# Mutational analysis of an antibody Fv designed against MerD

The surface that the antibody covers on MerD, a helix-turn-helix transcriptional regulator, is largely helical and rich in arginine. In the starting model, the heavy chain lies mainly against a helix near the N-terminus, while the light chain spans a glycine-containing loop and the helices beyond it.

MerD sequence: MNAYTVSRLALDAGVSVHIVRDYLLRGLLRPVACTTGGYGLFDDAALQRLCFVRAAFEAGIGLGALARLCRALDAANCDETAAQLAVLRQFVERRREALANLEVQLAAMPTAPAQHAESLP

Starting Fv: VH: EVQLQQSGPGLVKPSQTLSLTCAISGDSVSTTRAFWNWIRQSPSRGLEWLGRTDYRSKWRNDYAVSVKSRITINPDTSKNQFSLQLNSVTPEDTAVYYCAREGGDTDDSAYYWALTVWGQGTMVTVSS VL: QAVVTQPASVSGSPGQSITISCTGTSSDSLENNFVSWYQQHPGKAPKLIIYEDSKRPSGISYRFSGSKSGNTASLTISGLQAEDEANYYCSSFNEKPSFGGGTKVTVL

Modelled complex:
Amino acid sequence: MNAYTVSRLALDAGVSVHIVRDYLLRGLLRPVACTTGGYGLFDDAALQRLCFVRAAFEAGIGLGALARLCRALDAANCDETAAQLAVLRQFVERRREALANLEVQLAAMPTAPAQHAESLP
Amino acid sequence: EVQLQQSGPGLVKPSQTLSLTCAISGDSVSTTRAFWNWIRQSPSRGLEWLGRTDYRSKWRNDYAVSVKSRITINPDTSKNQFSLQLNSVTPEDTAVYYCAREGGDTDDSAYYWALTVWGQGTMVTVSS
Amino acid sequence: QAVVTQPASVSGSPGQSITISCTGTSSDSLENNFVSWYQQHPGKAPKLIIYEDSKRPSGISYRFSGSKSGNTASLTISGLQAEDEANYYCSSFNEKPSFGGGTKVTVL
């Protein structure tokens, strides 16, 4: 089991220490233990969650939905976890459909200007 | 209990700098449990978020795109306050300005998604 | 442009229930964000009355309730009283807050 400080967790997740501390306050992360000095320690599962939350946020998922999922996971509430995962999957599917439609439109777009109206030099 | 007390002039001439101060009691401006926000309100635009400052391991500022080129928010740990400066004001900057604390006064993470404590407001008129 | 929209006004008689809507301007933007509601009496600062879509801060009457379904959040005021006459603002909170245009509640 790896033990991460806040600084090491931030480094390995590719985020600032500010983001890690913000996410702790907002309920997106939890430490696995605290040192006798009161510093939080994190495990590999905390790193995986932080990376997932960042990837989801960068994909356009709101932090509110992610906080609801994280709270459900932390409470071991299987029904609520399934409900929150369904919400996220539905969002991802809507984004995939929008991108697929855009790709079709881009493929159909002309690559050259109209050549039928030639002007004389 | 956390309270916010605003001060600053209510009349500013066009092209000058609007400067306001928010004094904090019952908490520290350098607490890691809060974000310190400025919001303004006018009849034409309603409530408009301007920006915030916060301290986690260093100070960070976050500004609304609409004012980013003109705004500065500064904490002052010695006076336990934070300030707003808005440069090059026009009559469109006429509004009631509010400071607000983002975050709760407990470990309840839910309060960190809301502006929980507000200053009393300062009416600022930009007029020659 | 505002991220969320609200009706300009809503009215009701004392003792009735009224509902104020708040809708995201893109089709799914509000669904994934936390919504808060603020009450503002004339000449006063806004006051938080609902956070995280449906939760009440300590000291806020049970007559105020919030809900969210899809891209629409709602504030319901039951047992309408004269002191409920105020402006009400919804706020969508992702990384940073954004505000609706406000709804004036009139008690007839």
């Amino acid at each position: 089991m790896n033990a991460y400080t806040v600084s090491r967790l931030a480094l390995d997740a590719g985020v600032s220490v500010h983001i890690v501390r913000d996410y702790l306050l907002r309920g997106l992360l939890r430490p696995v233990a605290c040192t006798t000095g009161g510093y939080g320690l994190f495990d590999d599962a905390a790193l995986q969650r932080l990376c997932f939350v960042r990837a989801a946020f960068e994909a356009g998922i709101g932090l509110g939905a992610l906080a609801r999922l994280c709270r459900a996971l932390d409470a071991a509430n299987c029904d609520e976890t399934a409900a929150q995962l369904a919400v996220l999957r539905q969002f991802v599917e809507r984004r995939r459909e929008a991108l697929a439609n855009l790709e079709v439109q881009l493929a159909a777009m002309p690559t050259a200007p109209a050549q039928h109206a030639e002007s004389l030099p | 209990e956390v309270q916010l007390q605003q001060s600053g002039p209510g009349l500013v001439k066009p092209s000058q700098t609007l400067s306001l101060t928010c004094a904090i009691s019952g908490d520290s401006v350098s607490t890691t449990r809060a974000f310190w926000n400025w919001i303004r309100q006018s009849p034409s635009r309603g409530l408009e978020w301007l920006g915030r400052t916060d301290y986690r391991s260093k100070w960070r500022n976050d500004y609304a795109v609409s004012v980013k080129s003109r705004i500065t928010i500064n904490p002052d740990t010695s006076k336990n306050q934070f300030s707003l400066q808005l440069n090059s004001v026009t009559p469109e900057d006429t509004a009631v300005y509010y400071c607000a604390r983002e975050g709760g006064d407990t470990d309840d993470s839910a309060y960190y998604w809301a502006l929980t404590v507000w200053g009393q407001g300062t009416m600022v008129t930009v007029s020659s | 442009q505002a991220v969320v929209t609200q009706p300009a006004s809503v009215s009701g008689s004392p003792g009735q229930s009224i509902t104020i809507s708040c809708t995201g301007t893109s089709s799914d933007s509000l669904e994934n964000n936390f919504v808060s509601w603020y009450q503002q009496h004339p000449g006063k600062a806004p006051k938080l009355i609902i956070y995280e879509d449906s939760k009440r801060p300590s000291g806020i009457s049970y007559r105020f309730s919030g809900s969210k379904s899809g891209n629409t959040a709602s504030l319901t005021i039951s047992g309408l009283q004269a002191e409920d006459e105020a402006n009400y603002y919804c706020s969508s909170f992702n990384e940073k807050p954004s505000f609706g245009g406000g709804t004036k509640v009139t008690v007839l």

Residues are numbered sequentially along each chain, not by an antibody scheme. Antibody residues are marked heavy or light, and all others belong to MerD. Every structure and effect on binding is a computed estimate, presumably reasonable but never measured. Each candidate is made from the best design so far, called the template.

## Candidate 1

For heavy p.Arg56Thr + light p.Phe93Gly, the predicted verdict is a large loss. In the template, heavy Arg56 of CDR-H2 rests against His18, Arg21 and Leu25, while light Phe93 of CDR-L3 only grazes Arg26. The candidate cannot be placed reliably on MerD. Both mutations remove bulk, and either could be responsible.

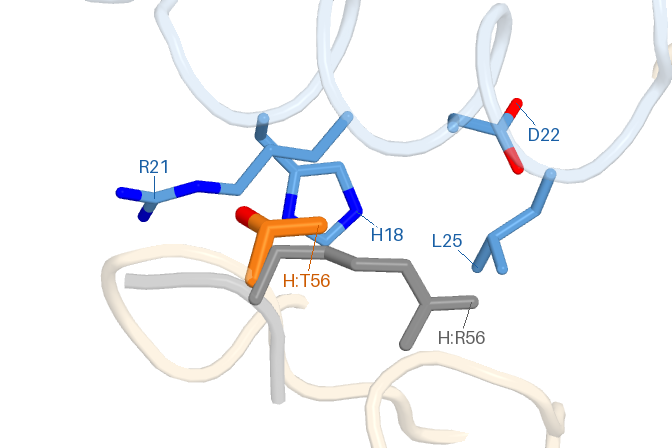
Heavy p.Arg56Thr is overlaid on the template pose, with the old side chain gray, the new one orange, and MerD His18, Arg21, Asp22 and Leu25 blue. These views use one predicted model apiece and draw its polar contacts as dashes; a bond that most other predictions lack is treated as absent in the text.

## Candidate 2

With light p.Asn33Arg in place, predicted binding falls sharply. Light Asn33 of CDR-L1 has only marginal contact with Gly62, and no dependable complex emerges after its replacement. A long cationic side chain may be hard to accommodate beside so basic a surface.

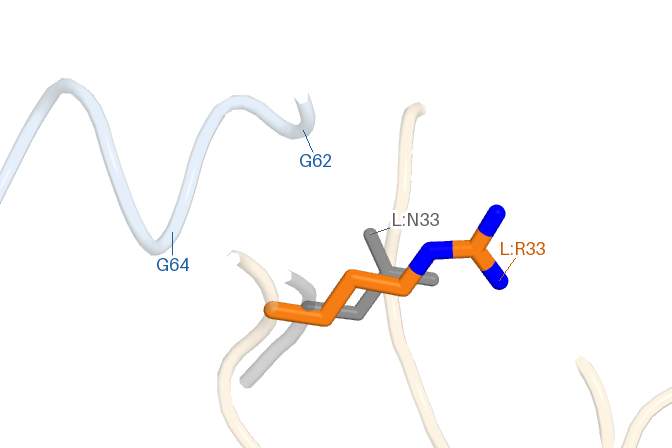
Light p.Asn33Arg is overlaid on the template pose near Gly62 and Gly64.

## Candidate 3

Next to the template, the light p.Glu52Tyr candidate is predicted to bind far worse. Light Glu52 of CDR-L2 forms a salt bridge with Arg71, which a neutral tyrosine cannot reproduce. Loss of that charge pair plausibly explains why the binding mode becomes uncertain.

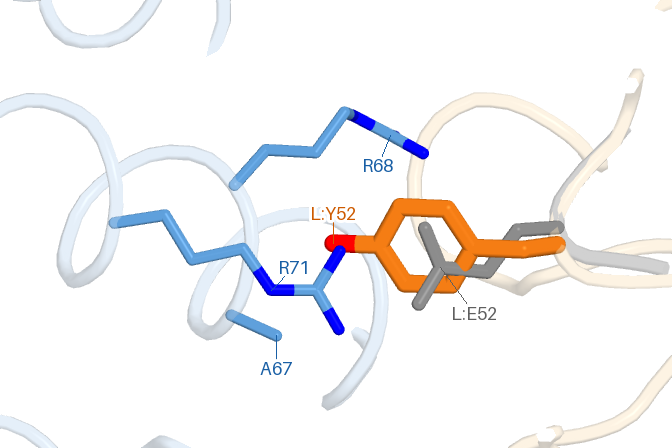
Light p.Glu52Tyr is superimposed on the template pose beside Ala67, Arg68 and Arg71.

## Candidate 4

Modelled in complex with MerD, the light p.Lys55Arg candidate is seemingly a weaker binder. Both side chains at this CDR-L2 position put a positive charge near Arg71. The larger guanidinium group may aggravate the repulsion, although the contacts themselves show no difference.

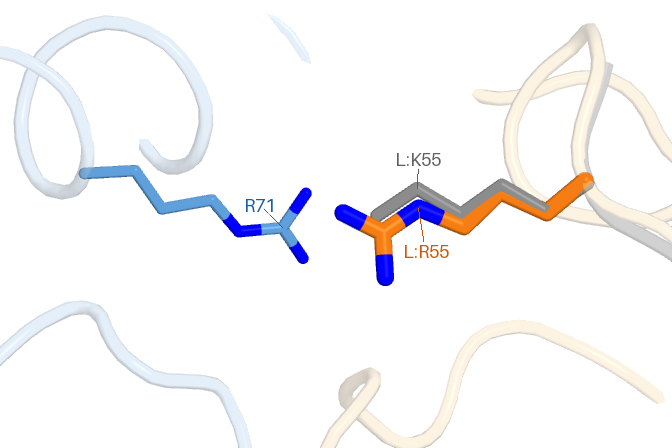
Light p.Lys55Arg is shown beside Arg71.

## Candidate 5

The computed verdict on heavy p.Arg56His + light p.Glu52Asn is a large loss. Histidine shortens the side chain that lay along His18, Arg21 and Leu25, and asparagine removes the charge paired with Arg71. No trustworthy pose results. This agrees with a need for an acid at light position 52, but does not separate the two mutations.

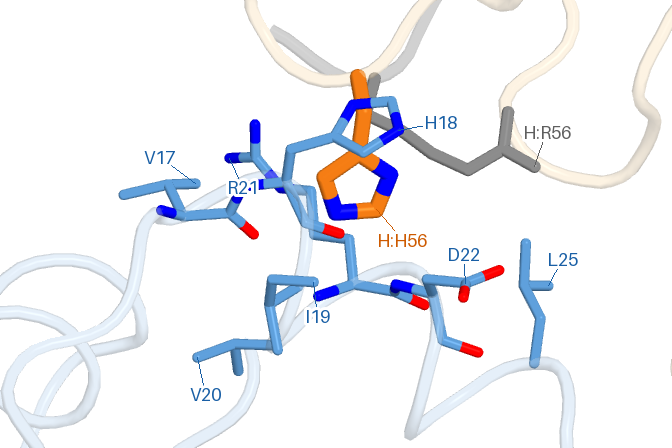
Heavy p.Arg56His is overlaid on the template pose near His18, Arg21, Asp22 and Leu25.

## Candidate 6

With heavy p.Phe35Tyr + heavy p.Asp54Gln in place, predicted binding stays about level. In CDR-H1, heavy Tyr35 preserves the ring's contact with Arg26 and adds hydrogen bonds to Asp22 and Arg26. In CDR-H2, heavy Gln54 keeps the hydrogen bond to His18 and also leans against it. The new polar contacts may merely repay the cost of shedding water, and neither mutation is retained.

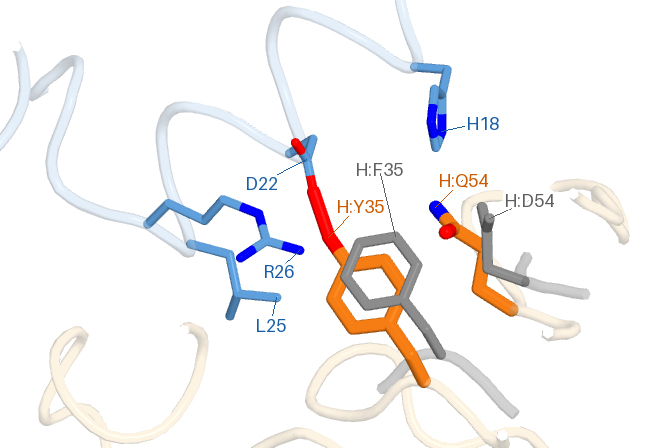
Heavy p.Phe35Tyr + heavy p.Asp54Gln are shown with His18, Asp22, Leu25 and Arg26.

## Candidate 7

Relative to the template, heavy p.Phe35Glu + heavy p.Asp54Gln is expected to bind worse. Heavy Gln54 behaves as in the previous candidate, so the difference points to heavy Glu35, which trades aromatic packing for a salt bridge with Arg26 and brings a negative charge near Asp22. Farther away, light Asp28 loses Phe91, and light Asn32 loses its backbone bond to Gly64 and its packing against Ala65. The new charge pair apparently cannot offset these costs.

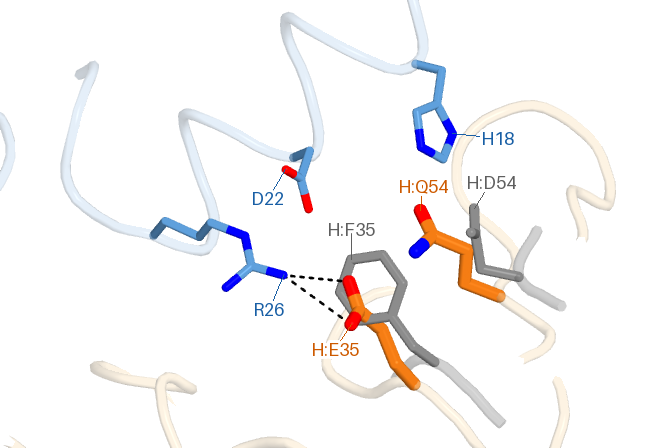
Heavy p.Phe35Glu + heavy p.Asp54Gln are shown with His18, Asp22 and Arg26.

## Candidate 8

The light p.Asn32Pro candidate, modelled with MerD, appears to be a stronger binder. Light Asn32 of CDR-L1 makes backbone hydrogen bonds with Gly64 and Ala65 and sits against Ala65 and Phe91, whereas proline only brushes Gly64, Ala65 and Arg68. These local contacts do not explain the gain.

The heavy chain also adjusts: heavy Arg33 meets Leu25, heavy Arg56 meets Asp22 and heavy Ser57 meets Val17, while heavy Glu102 loses its salt bridge with Arg26. Proline may favor a different seating of the whole Fv. This candidate becomes the template.

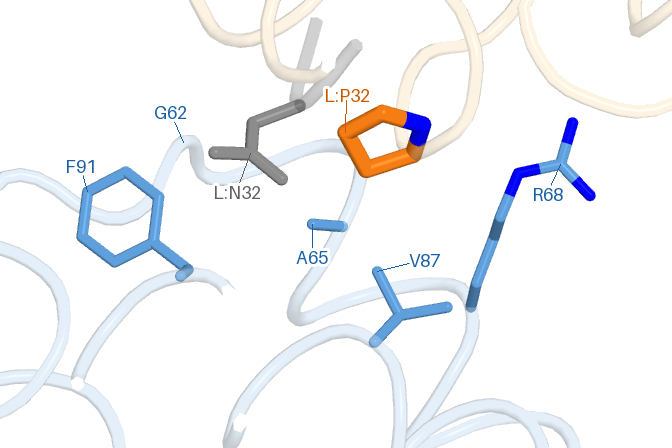
Light p.Asn32Pro is shown among Gly62, Ala65, Arg68, Val87 and Phe91.

## Candidate 9

For heavy p.Tyr112Phe + light p.Pro32Asn, the prediction is a loss. Heavy Tyr112 of CDR-H3 has no persistent contact in the current template, whereas phenylalanine lies against Leu25 and Arg26, with a backbone hydrogen bond to the latter. Restored light Asn32 bonds to Ala65 again, and the heavy Glu102 salt bridge returns. However, heavy Arg33 leaves Leu25, and heavy Arg56 loses its packing and salt bridge with Asp22. The reversion may undo the preceding gain, though its effect is not isolated.

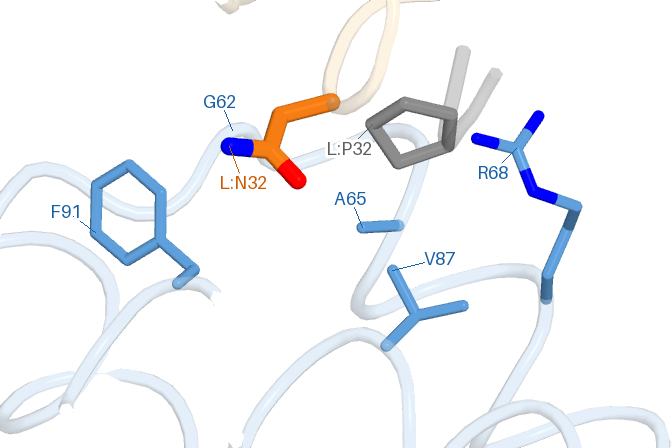
Light p.Pro32Asn is shown among Gly62, Ala65, Arg68, Val87 and Phe91.

## Candidate 10

With light p.Ser27Thr + light p.Asp53Asn in place, computed binding drops steeply. Light Ser27 of CDR-L1 touches and hydrogen-bonds to Arg94, and light Asp53 of CDR-L2 forms a salt bridge with Arg68. The candidate has no well-defined placement. Neutralizing the acid is a plausible cause, but the added methyl group of threonine could also interfere.

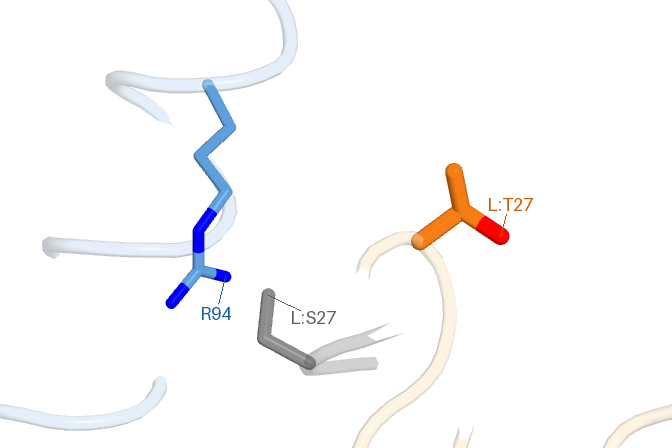
Light p.Ser27Thr is overlaid on the template pose beside Arg94.

## Candidate 11

Next to the template, the heavy p.Arg56Phe candidate is predicted to bind better. Arginine contacts His18, Arg21 and Asp22, forming a salt bridge with the last. Phenylalanine gives up that bridge but nestles among Val6, Val17, His18, Arg21 and Tyr39, with a backbone hydrogen bond to His18. A hydrophobic ring probably suits this partly nonpolar patch, and it removes a positive charge from beside Arg21.

Nearby, heavy Phe35 shifts from Arg26 to Arg21 and Asp22, heavy Thr32 gains a backbone bond to Arg21, and heavy Asp54 releases His18. The mutation is carried forward.

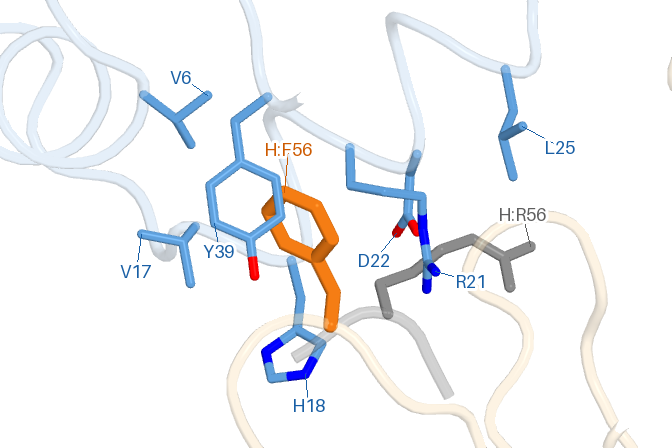
Heavy p.Arg56Phe is shown with Val6, Val17, His18, Arg21, Asp22 and Tyr39.

## Candidate 12

Modelled with MerD, the heavy p.Tyr111Asp candidate seems a much weaker binder. Heavy Tyr111 of CDR-H3 makes no consistent contact in the template, yet its replacement leaves the complex unresolved. The contacts offer no explanation, although the ring may support the shape of the loop.

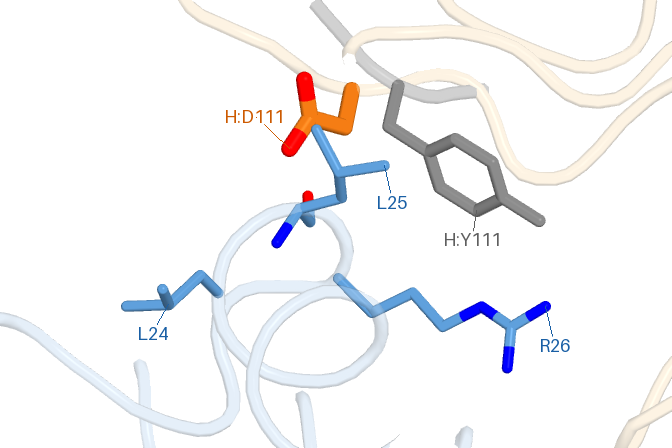
Heavy p.Tyr111Asp is superimposed on the template pose near Leu24, Leu25 and Arg26.

## Candidate 13

The predicted verdict on heavy p.Arg60Leu + heavy p.Thr116Asp is a large loss. Heavy Arg60 of CDR-H2, although close to the like charge of Arg21, rests on His18 and forms a salt bridge with Asp22. Heavy Thr116 of CDR-H3 has no stable partner on MerD. The absence of a reliable pose could reflect the lost bridge, a disturbed CDR-H3, or both.

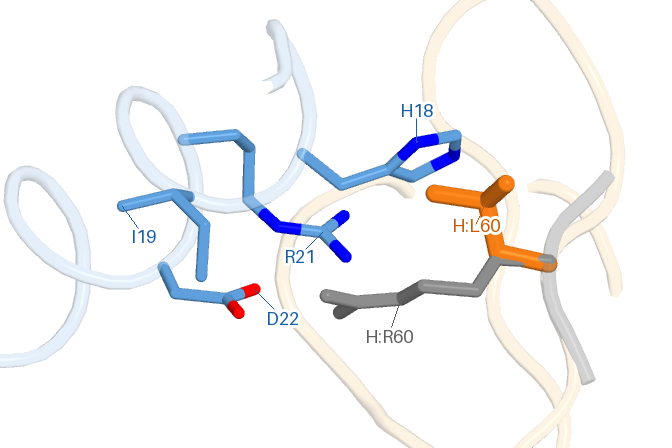
Heavy p.Arg60Leu is overlaid on the template pose near His18, Ile19, Arg21 and Asp22.

## Candidate 14

With heavy p.Asp54Glu in place, predicted binding falls markedly. Heavy Asp54 now forms a salt bridge with Arg21 while lying near Asp22. Glutamate preserves the charge but yields no convincing complex. Since the similarly long glutamine was tolerated alongside heavy Tyr35 in the starting template, the difficulty may lie in where the charge falls in the present arrangement.

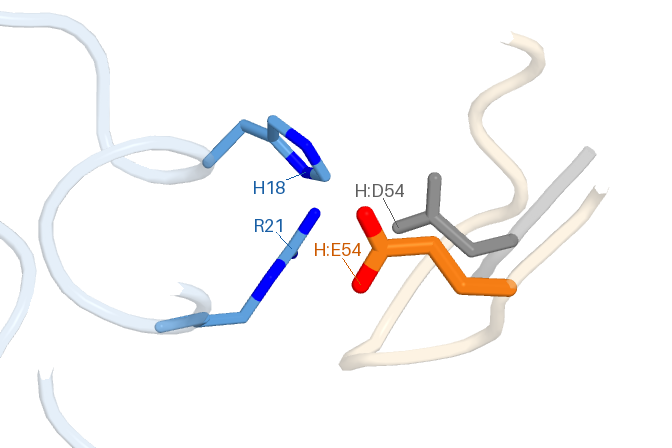
Heavy p.Asp54Glu is shown with His18 and Arg21.

## Candidate 15

Compared with the template, the light p.Pro32Asp candidate is expected to bind about equally well. In this template, light Pro32 sits against Gly62 and Phe91 and makes backbone hydrogen bonds with Gly64 and Ala65. Aspartate keeps all of these and adds a bond to the Gly62 backbone, perhaps offset by the cost of partly burying a charge. Proline is retained.

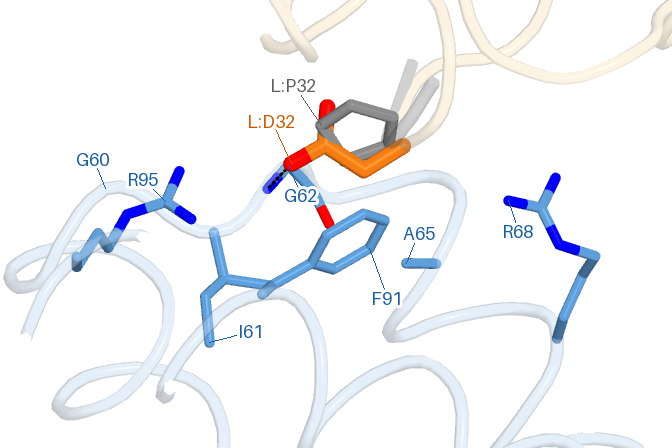
Light p.Pro32Asp is shown near Ile61, Gly62, Ala65, Phe91 and Arg95.

## Candidate 16

The light p.Phe93Asp candidate appears, in the modelled complex, to be a weaker binder. Phenylalanine scarcely reaches Arg26, and aspartate makes no lasting contact, so direct interactions explain little. Together with the earlier glycine candidate, the result suggests that the ring may help organize the antibody's own loops.

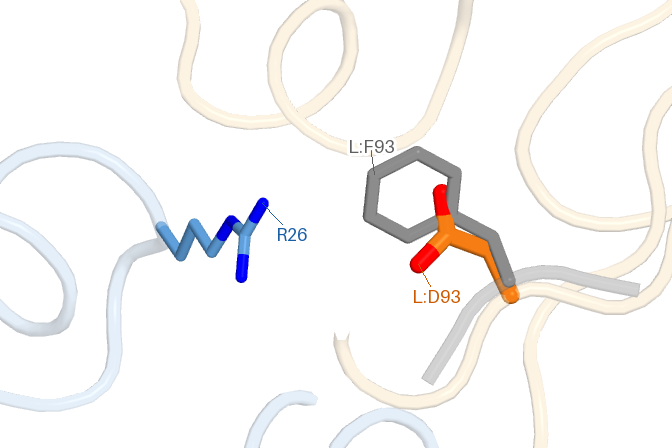
Light p.Phe93Asp is shown with Arg26.

## Candidate 17

For heavy p.Tyr112Lys + light p.Pro32Thr, the computed verdict is a gain. Neither residue at heavy position 112 engages MerD steadily. Light Thr32 keeps the contacts of proline, hydrogen-bonds to the Gly62 backbone and adds packing against Ile61 and Ala65. In addition, light Glu52 gains a backbone bond to Arg68, and light Lys68 of the framework no longer lies near that arginine.

Threonine, with both a hydroxyl and a methyl group, plausibly suits a site combining exposed backbone and nonpolar side chains, but the gain cannot be assigned to either mutation alone. Both are kept.

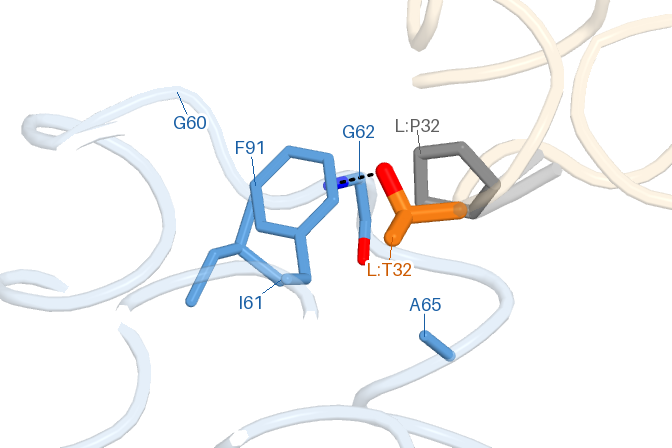
Light p.Pro32Thr is shown among Gly60, Ile61, Gly62, Ala65 and Phe91.

## The final design and what MerD favors

Candidate 17 is the best design overall. It differs from the start by heavy p.Arg56Phe + heavy p.Tyr112Lys + light p.Asn32Thr and is predicted to bind far better, with a confidently modelled interface.

Final Fv: VH: EVQLQQSGPGLVKPSQTLSLTCAISGDSVSTTRAFWNWIRQSPSRGLEWLGRTDYFSKWRNDYAVSVKSRITINPDTSKNQFSLQLNSVTPEDTAVYYCAREGGDTDDSAYKWALTVWGQGTMVTVSS VL: QAVVTQPASVSGSPGQSITISCTGTSSDSLETNFVSWYQQHPGKAPKLIIYEDSKRPSGISYRFSGSKSGNTASLTISGLQAEDEANYYCSSFNEKPSFGGGTKVTVL

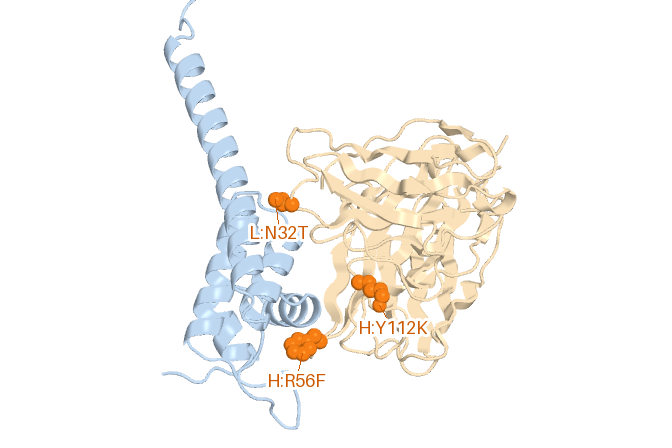
The final complex is shown with MerD pale blue, the Fv pale orange, and side chains that differ from the start as orange spheres.

On the heavy chain, the predictions favor phenylalanine at position 56, against Val6, Val17 and Tyr39, and an aromatic residue at position 35. Beside these, heavy Asp54 and heavy Arg60 supply complementary charges for Arg21 and Asp22. Heavy Glu102, heavy Tyr111 and heavy Trp113 all engage Arg26 in the final model.

On the light chain, the predictions favor acids at positions 52 and 53, facing Arg71 and Arg68. Light Asp28 and light Glu31, which were never varied, likewise pair with Arg95 and Arg94. Light position 32 suits a compact residue that permits backbone bonding with Gly64 and Ala65, and threonine does best there when accompanied by heavy Lys112.

The predictions disfavor neutralizing the CDR-L2 acids, placing arginine at light position 33 or 55, and lengthening heavy Asp54 to glutamate. They also argue against exchanging the rings at heavy 35, heavy 111 or light 93 for acids, even though the target is rich in arginine and some of those rings make little direct contact.